# Nanobody design against an HTH LysR-type domain-containing protein

The target was an HTH LysR-type domain-containing protein from Tetragenococcus.

Target sequence: MKIQDLIYFKHLVDSTSFTKTAETFFVSQPSISLTLKRLEEEFNVQLITRDRTSRNFQLRPEGEILYKNAGKIIDLLTATKQEMDNLETQTVQLGFLPTIGGFYLPKMLPAMSKLTPIYT

Starting nanobody: QVKLEESGGGLVQAGGSLRLSCAASGRTFNFLPAGWFRQTPGKERELVAAIEESGSDTHYADSVKGRFTISRDNAKSTVYLQMNSLKPEDTAVYYCAAIGMLTTDQYWGPGTQVTVSS

All structures and binding changes described here were predicted by a computational model, and none was measured.

## 1. D57N and L102G

The mutant combining D57N in CDR2 with L102G in CDR3 underperformed the starting design in silico. Binder D57 had no consistent partner, whereas L102 rested against target I7 and L77. Glycine removed that hydrophobic side chain, a plausible cost, although the mutant could not be placed reliably and the mutations were not separated. The starting design remained the incumbent.

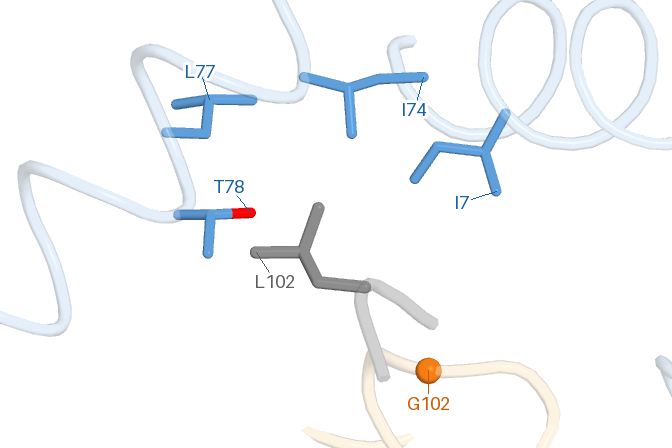
L102G overlaid on the earlier pose near target I7, I74, L77 and T78, with the old residue gray, the new one orange and target residues blue. Each close-up shows one of several predicted models, with close polar atoms joined by dashes; the text counts only contacts that most of the models share.

## 2. L102F

L102F alone had a negative predicted effect and was dropped. Leucine had fitted against the helical target residues I7 and L77, but phenylalanine left the binding pose uncertain. Since both are hydrophobic, the ring's size or shape may have been the problem.

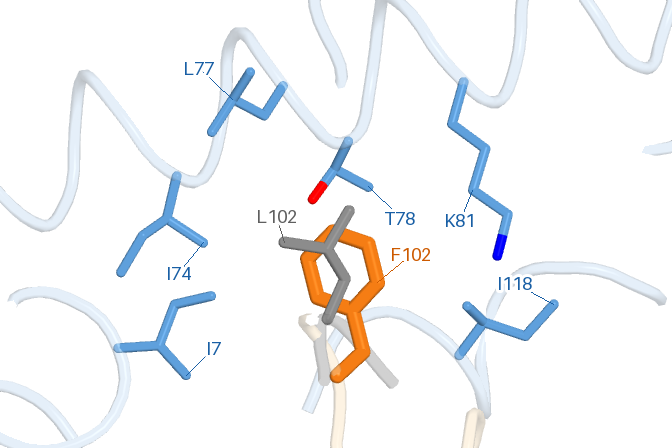
L102F with target I7, I74, L77, T78, K81 and I118.

## 3. T28D

T28D in CDR1 gave a better predicted binder, which became the incumbent. The mutation added a negative charge, but neither threonine nor aspartate held a lasting contact with the target in this comparison, so the contacts did not explain the gain.

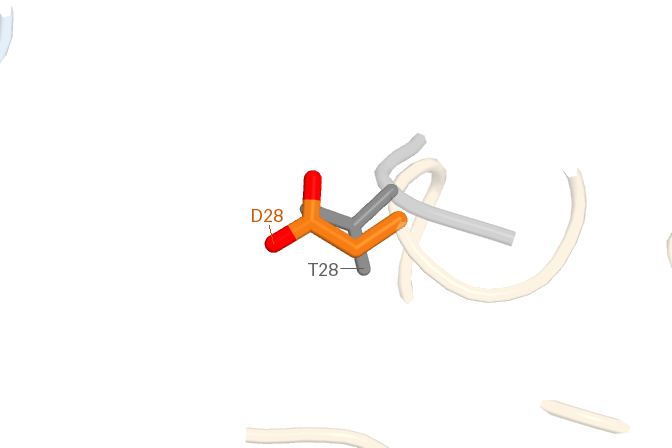
T28D, with no target residue near enough to draw.

## 4. P33N and M101I

With P33N in CDR1 and M101I in CDR3, the mutant outperformed the incumbent in silico, and both mutations were kept. Binder P33 had lacked a stable contact, whereas N33 hydrogen-bonded to target Y8 and the backbone of target F25. An amide can both donate and accept hydrogen bonds, which proline's ring cannot.

Binder I101 kept methionine's packing against target Q4, I7 and F25 but gave up target Y8. Nearby, binder L102 reached target T78, and binder T104 left target T24. The new hydrogen bonds offered an explanation, though neither mutation was tested alone.

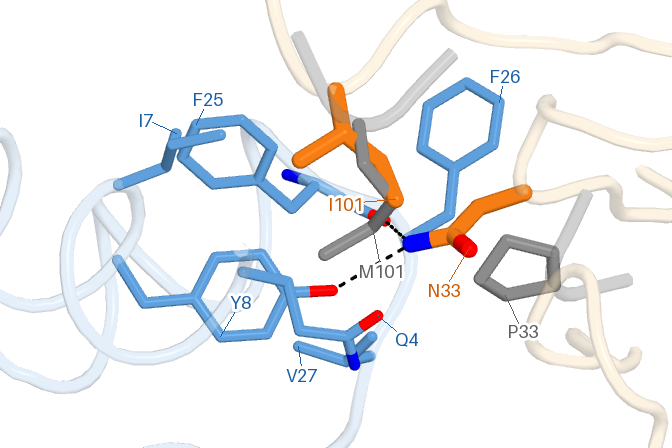
M101I and P33N with target Q4, I7, Y8, F25, F26 and V27.

## 5. R27K and L102F

Pairing R27K in CDR1 with L102F made the nanobody less likely to bind, by the model, and neither was retained. Binder R27 had both packed against target E88 and formed a salt bridge with it. Lysine bridged to target D85 and E88 but lost the packing and approached the like charge of target K81. Binder F102 kept target L77 while losing target T78. Having underperformed alone, L102F could have accounted for the decline.

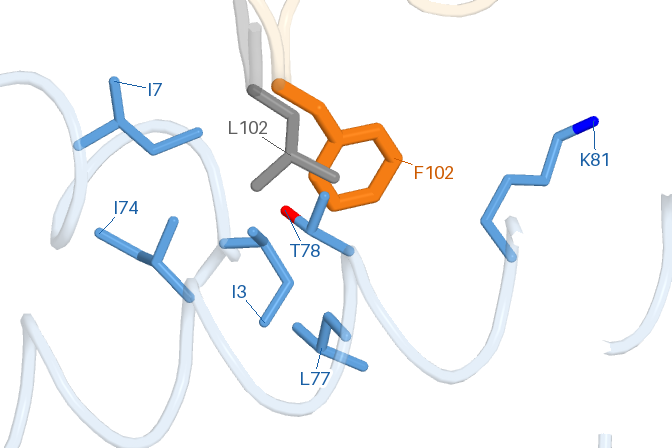
L102F with target I3, I7, I74, L77, T78 and K81.

## 6. D57K and T104I

The predicted effect of D57K with the CDR3 mutation T104I was negative, so the incumbent stood. Binder D57 had by now formed a hydrogen bond to target S31, which lysine did not replace. Binder I104 added target H11 to its packing on target F25, but binder I99 lost target T24 and binder L102 lost target T78. The added hydrophobic surface may not have covered these losses.

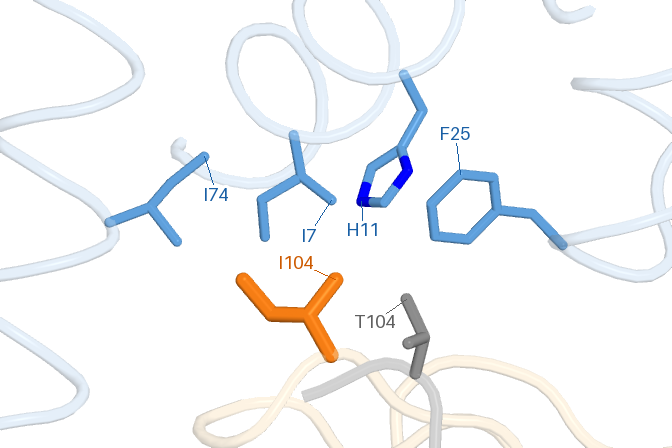
T104I with target I7, H11, F25 and I74.

## 7. A34M and D57R

A34M in CDR1 together with D57R produced a better predicted binder and a new incumbent. Binder position 34 only grazed target F26, before and after. The long R57 side chain hydrogen-bonded to target Q4 in place of target S31, despite lying near the positive target R38. Binder F31 gained packing on target K81, while binder I99 and L102 lost target T24 and T78, respectively. Those same losses had accompanied the previous decline, so they were probably not decisive.

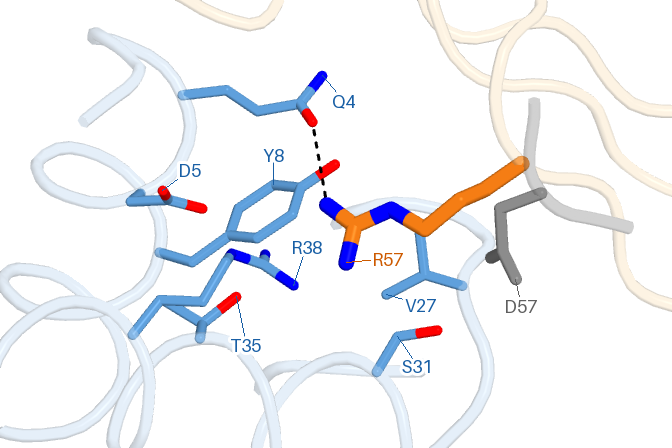
D57R with target Q4, D5, Y8, V27, S31, T35 and R38.

## 8. G35S and L102F

The mutant carrying G35S in CDR1 and L102F underperformed by a wide margin in silico and was discarded. Serine, like glycine, only brushed target F26, and binder F102 added target I7 to target L77. Other contacts appeared, including binder W108 against target F26, but binder A50 lost that ring. Serine may have disturbed the fit around it, although the contacts did not explain so large a decline.

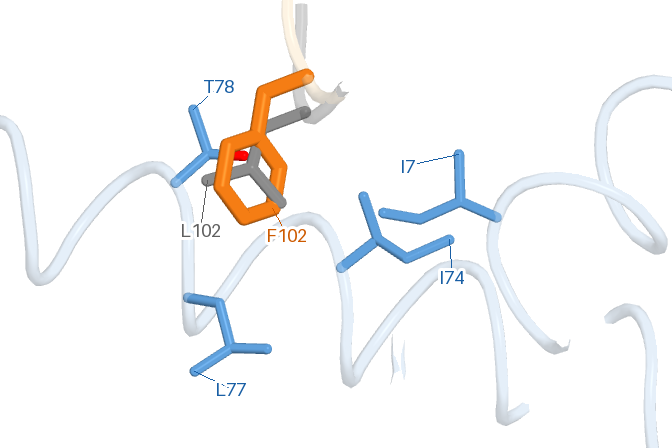
L102F with target I7, I74, L77 and T78.

## 9. E52L and I101L

E52L in CDR2 and I101L had a strongly negative predicted effect, leaving the incumbent in place. Binder E52 had hydrogen-bonded to target Y8 and lain against target Q4 and V27. Leucine, with no side-chain acceptor, kept only the valine contact. Binder L101 met target Q4 instead of target I7, and binder F31 left target K81. Either the lost hydrogen bond or the lost packing could have mattered.

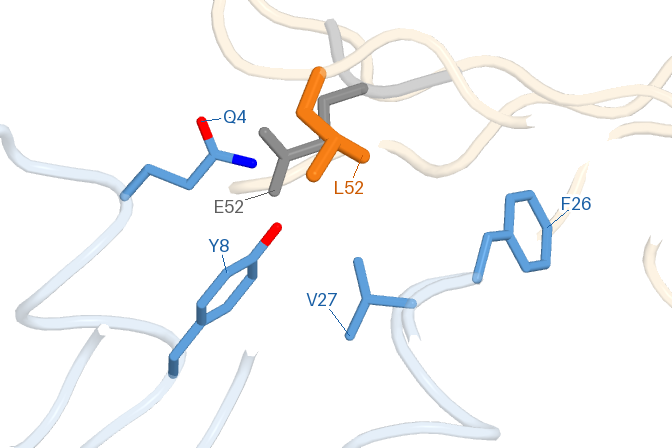
E52L with target Q4, Y8, F26 and V27.

## 10. R57D and I99A

The reversion R57D, combined with I99A in CDR3, outperformed the incumbent in silico and both were carried forward. Aspartate gave up the hydrogen bond to target Q4 but removed the positive charge beside target R38. Alanine still packed against target F25 and F26, and binder Q106 gained hydrogen bonds to the backbone of target E23 and T24. The smaller side chain may have let CDR3 settle closer, though charge relief could also have contributed.

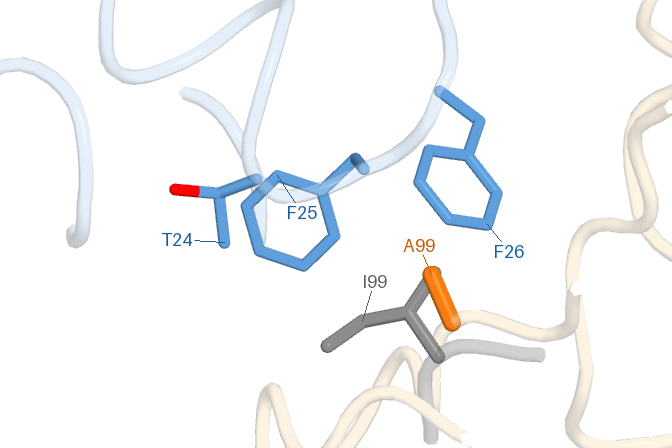
I99A with target T24, F25 and F26.

## 11. A97Y and A99V

Enlarging two CDR3 residues through A97Y and A99V gave a poorer predicted binder, which was set aside. Tyrosine touched target F26 as alanine had, while binder V99 kept target F25 but lost target F26. Binder Q106 lost its bond to the backbone of target E23, and binder E52 replaced E53 in bonding to target Q4. The rearrangement suggested limited room around target F26.

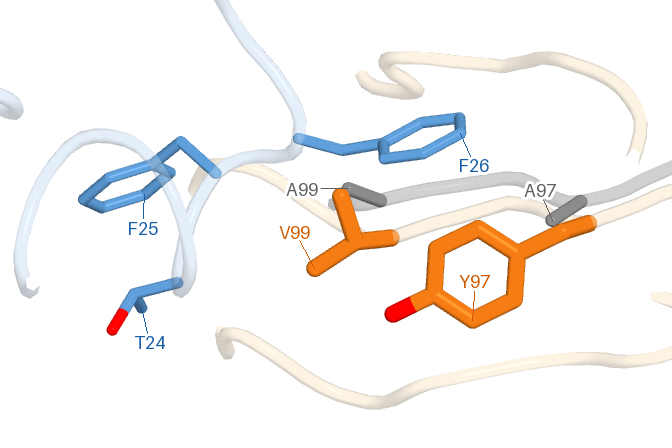
A99V and A97Y with target T24, F25 and F26.

## 12. F31T

By the model, the single CDR1 mutation F31T made binding less likely, so phenylalanine stayed. Its ring had rested against target K81, whose long side chain offers hydrocarbon surface, and the shorter threonine found no regular partner. Lost packing was the likely cost, even though binder I101 gained target Q4 and binder D28 no longer sat near the like-charged target D85.

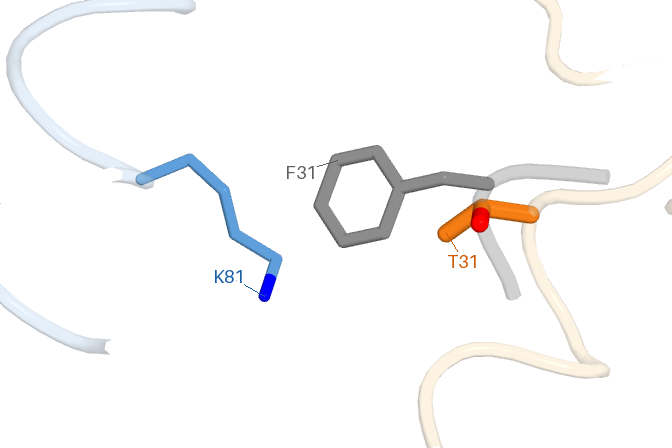
F31T with target K81.

## 13. R27L and A99M

R27L with A99M yielded a much poorer predicted binder and was not adopted. Leucine could not sustain binder R27's salt bridges to target D85 and E88. Methionine still contacted target F25 and F26, but the pose shifted, and target K81 lost both its salt bridge with binder D28 and its packing with binder F31. Lost charge pairing, extra bulk at binder position 99, or both could have displaced CDR1.

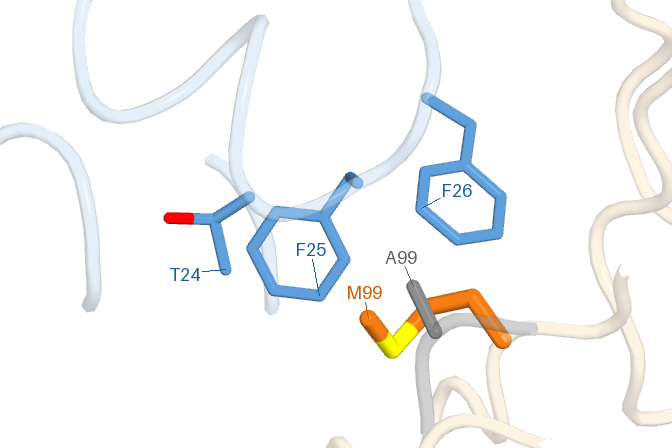
A99M with target T24, F25 and F26.

## 14. H59L and L102F

The combination of H59L in CDR2 and L102F underperformed in silico, and the incumbent held. Binder L59 added target V27 to target S28, and binder F102 added target I7 to target L77, while binder E53 lost its hydrogen bond to target Q4. Broader hydrophobic contact brought no net benefit, consistent with the other L102F mutants.

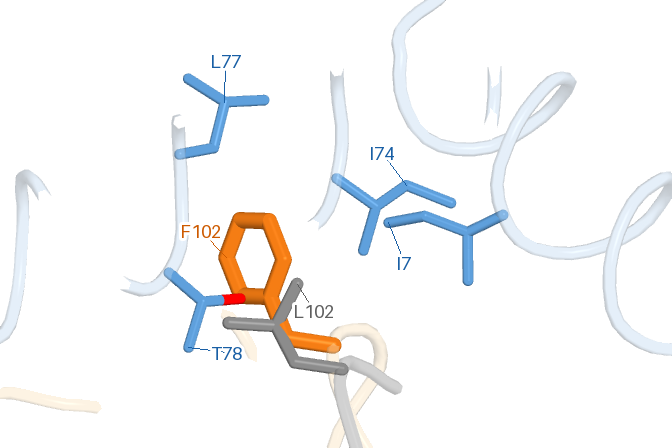
L102F with target I7, I74, L77 and T78.

## 15. E53K and Q106L

E53K in CDR2 and Q106L in CDR3 left the nanobody far less likely to bind, by the model, and both were dropped. Binder E53 had packed against and hydrogen-bonded to target Q4, which lysine scarcely reached. Binder L106 stayed against target F26 but lacked the amide that had bonded to the backbone of target E23 and T24. Binder F31 also lost target K81. Each mutation removed polar contacts, so their shares remained unresolved.

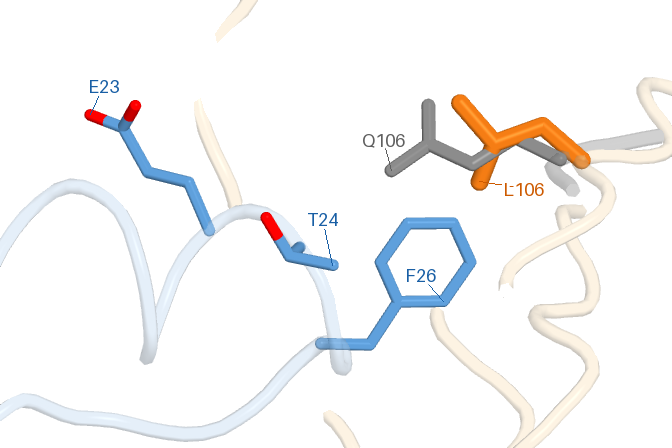
Q106L with target E23, T24 and F26.

## 16. A97L and T104G

For A97L with T104G, the predicted effect was strongly negative, and neither was kept. Leucine preserved the contact with target F26. Binder T104 had packed against target H11, T24 and F25, whereas glycine only skimmed the latter two. Binder I101 traded target I7 for target Q4, which binder E53 lost. Crowding at position 97 or a looser, less well packed CDR3 could have been responsible.

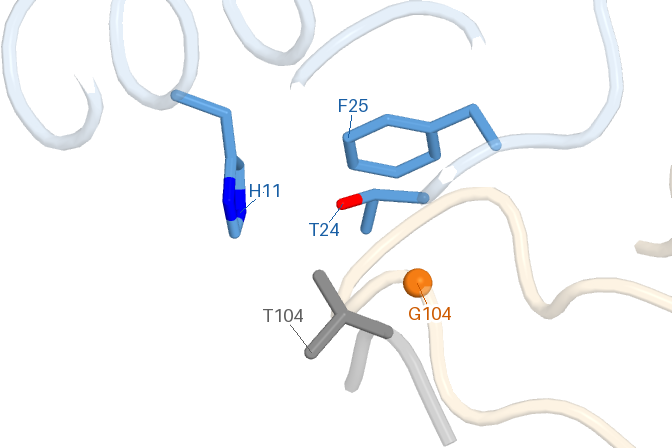
T104G with target H11, T24 and F25.

## 17. F31Q and N33F

The CDR1 double mutant F31Q and N33F greatly underperformed in silico and was rejected. It removed the ring that had met target K81 and the amide that had bonded to target Y8 and the backbone of target F25. No dependable pose emerged, so attributing the decline to those losses remained an inference from the incumbent's structure.

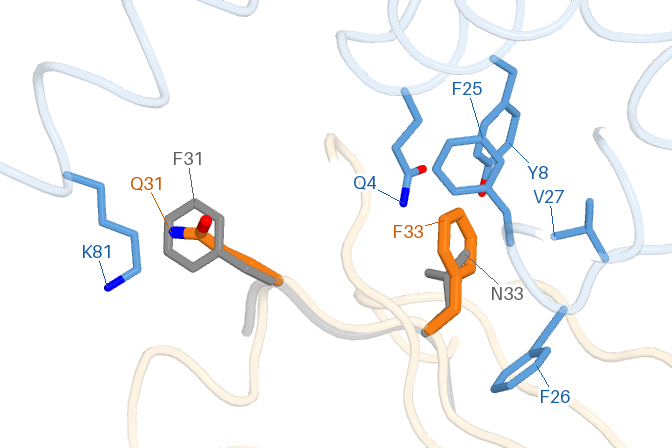
N33F and F31Q overlaid on the earlier pose, with target Q4, Y8, F25, F26, V27 and K81.

## 18. N33Q and G35V

N33Q and G35V made a far poorer predicted binder, and the incumbent was retained. Glutamine, one methylene longer than asparagine, bonded to target Q4 and touched target V27 instead of bonding to target Y8 and the F25 backbone. Binder V35 packed against target F26 while binder A50 lost it, and binder E53 lost target Q4. Both larger residues appeared to gain contacts at their neighbours' expense.

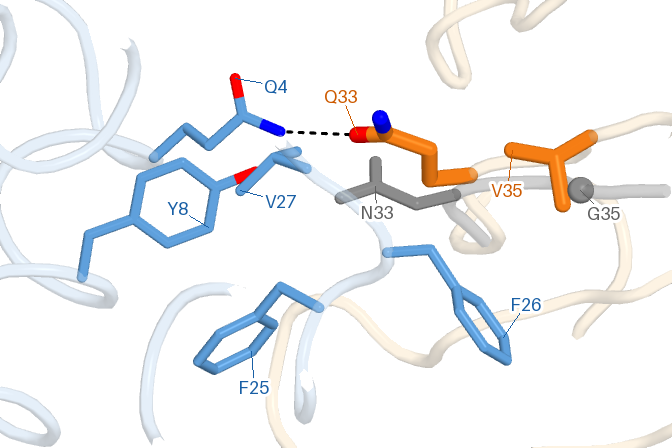
N33Q and G35V with target Q4, Y8, F25, F26 and V27.

## The final design and what the predictions favored

Mutant 10 was the best overall and a far better predicted binder than the start, with a confidently modelled interface. It carried T28D, P33N, A34M, I99A and M101I, with position 57 restored to aspartate.

Final nanobody: QVKLEESGGGLVQAGGSLRLSCAASGRDFNFLNMGWFRQTPGKERELVAAIEESGSDTHYADSVKGRFTISRDNAKSTVYLQMNSLKPEDTAVYYCAAAGILTTDQYWGPGTQVTVSS

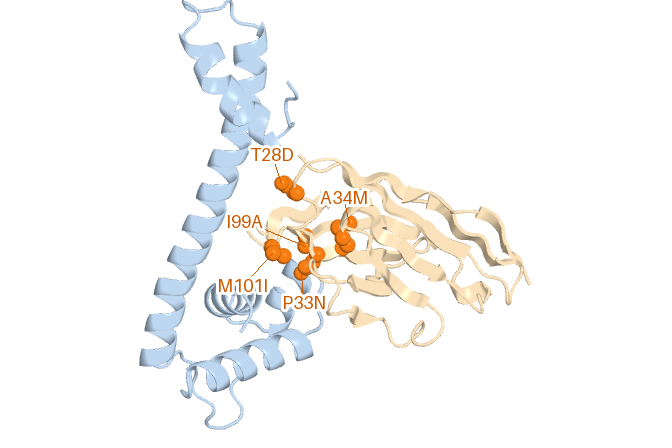
The final complex, with the target pale blue, the binder pale orange and side chains that differ from the start as orange spheres.

The modelled interface centred on target F25 and the loop residue F26. Binder F37, A50, A97, A99, Q106 and W108 surrounded the latter ring, and the predictions favored small residues at binder positions 35, 97 and 99. On the target's helices, they favored aliphatic binder I101 against target I7 and binder L102 against target L77, along with binder T104 against target H11, T24 and F25.

The favored polar contacts joined binder N33 to target Y8 and the F25 backbone, binder Q106 to the backbone of target E23 and T24, and binder E53 to target Q4. Positive binder R27 paired with target D85 and E88, while acidic D28 and aromatic F31 on the binder met target K81.

Only T28D, F31T and L102F were tested alone, so the other preferences were less certain. Within that limit, the predictions favored keeping these polar and charged partners and the ring at binder position 31, while avoiding phenylalanine at 102, glycine at 102 or 104, a longer side chain at 33, and added bulk at 35, 97 or 99.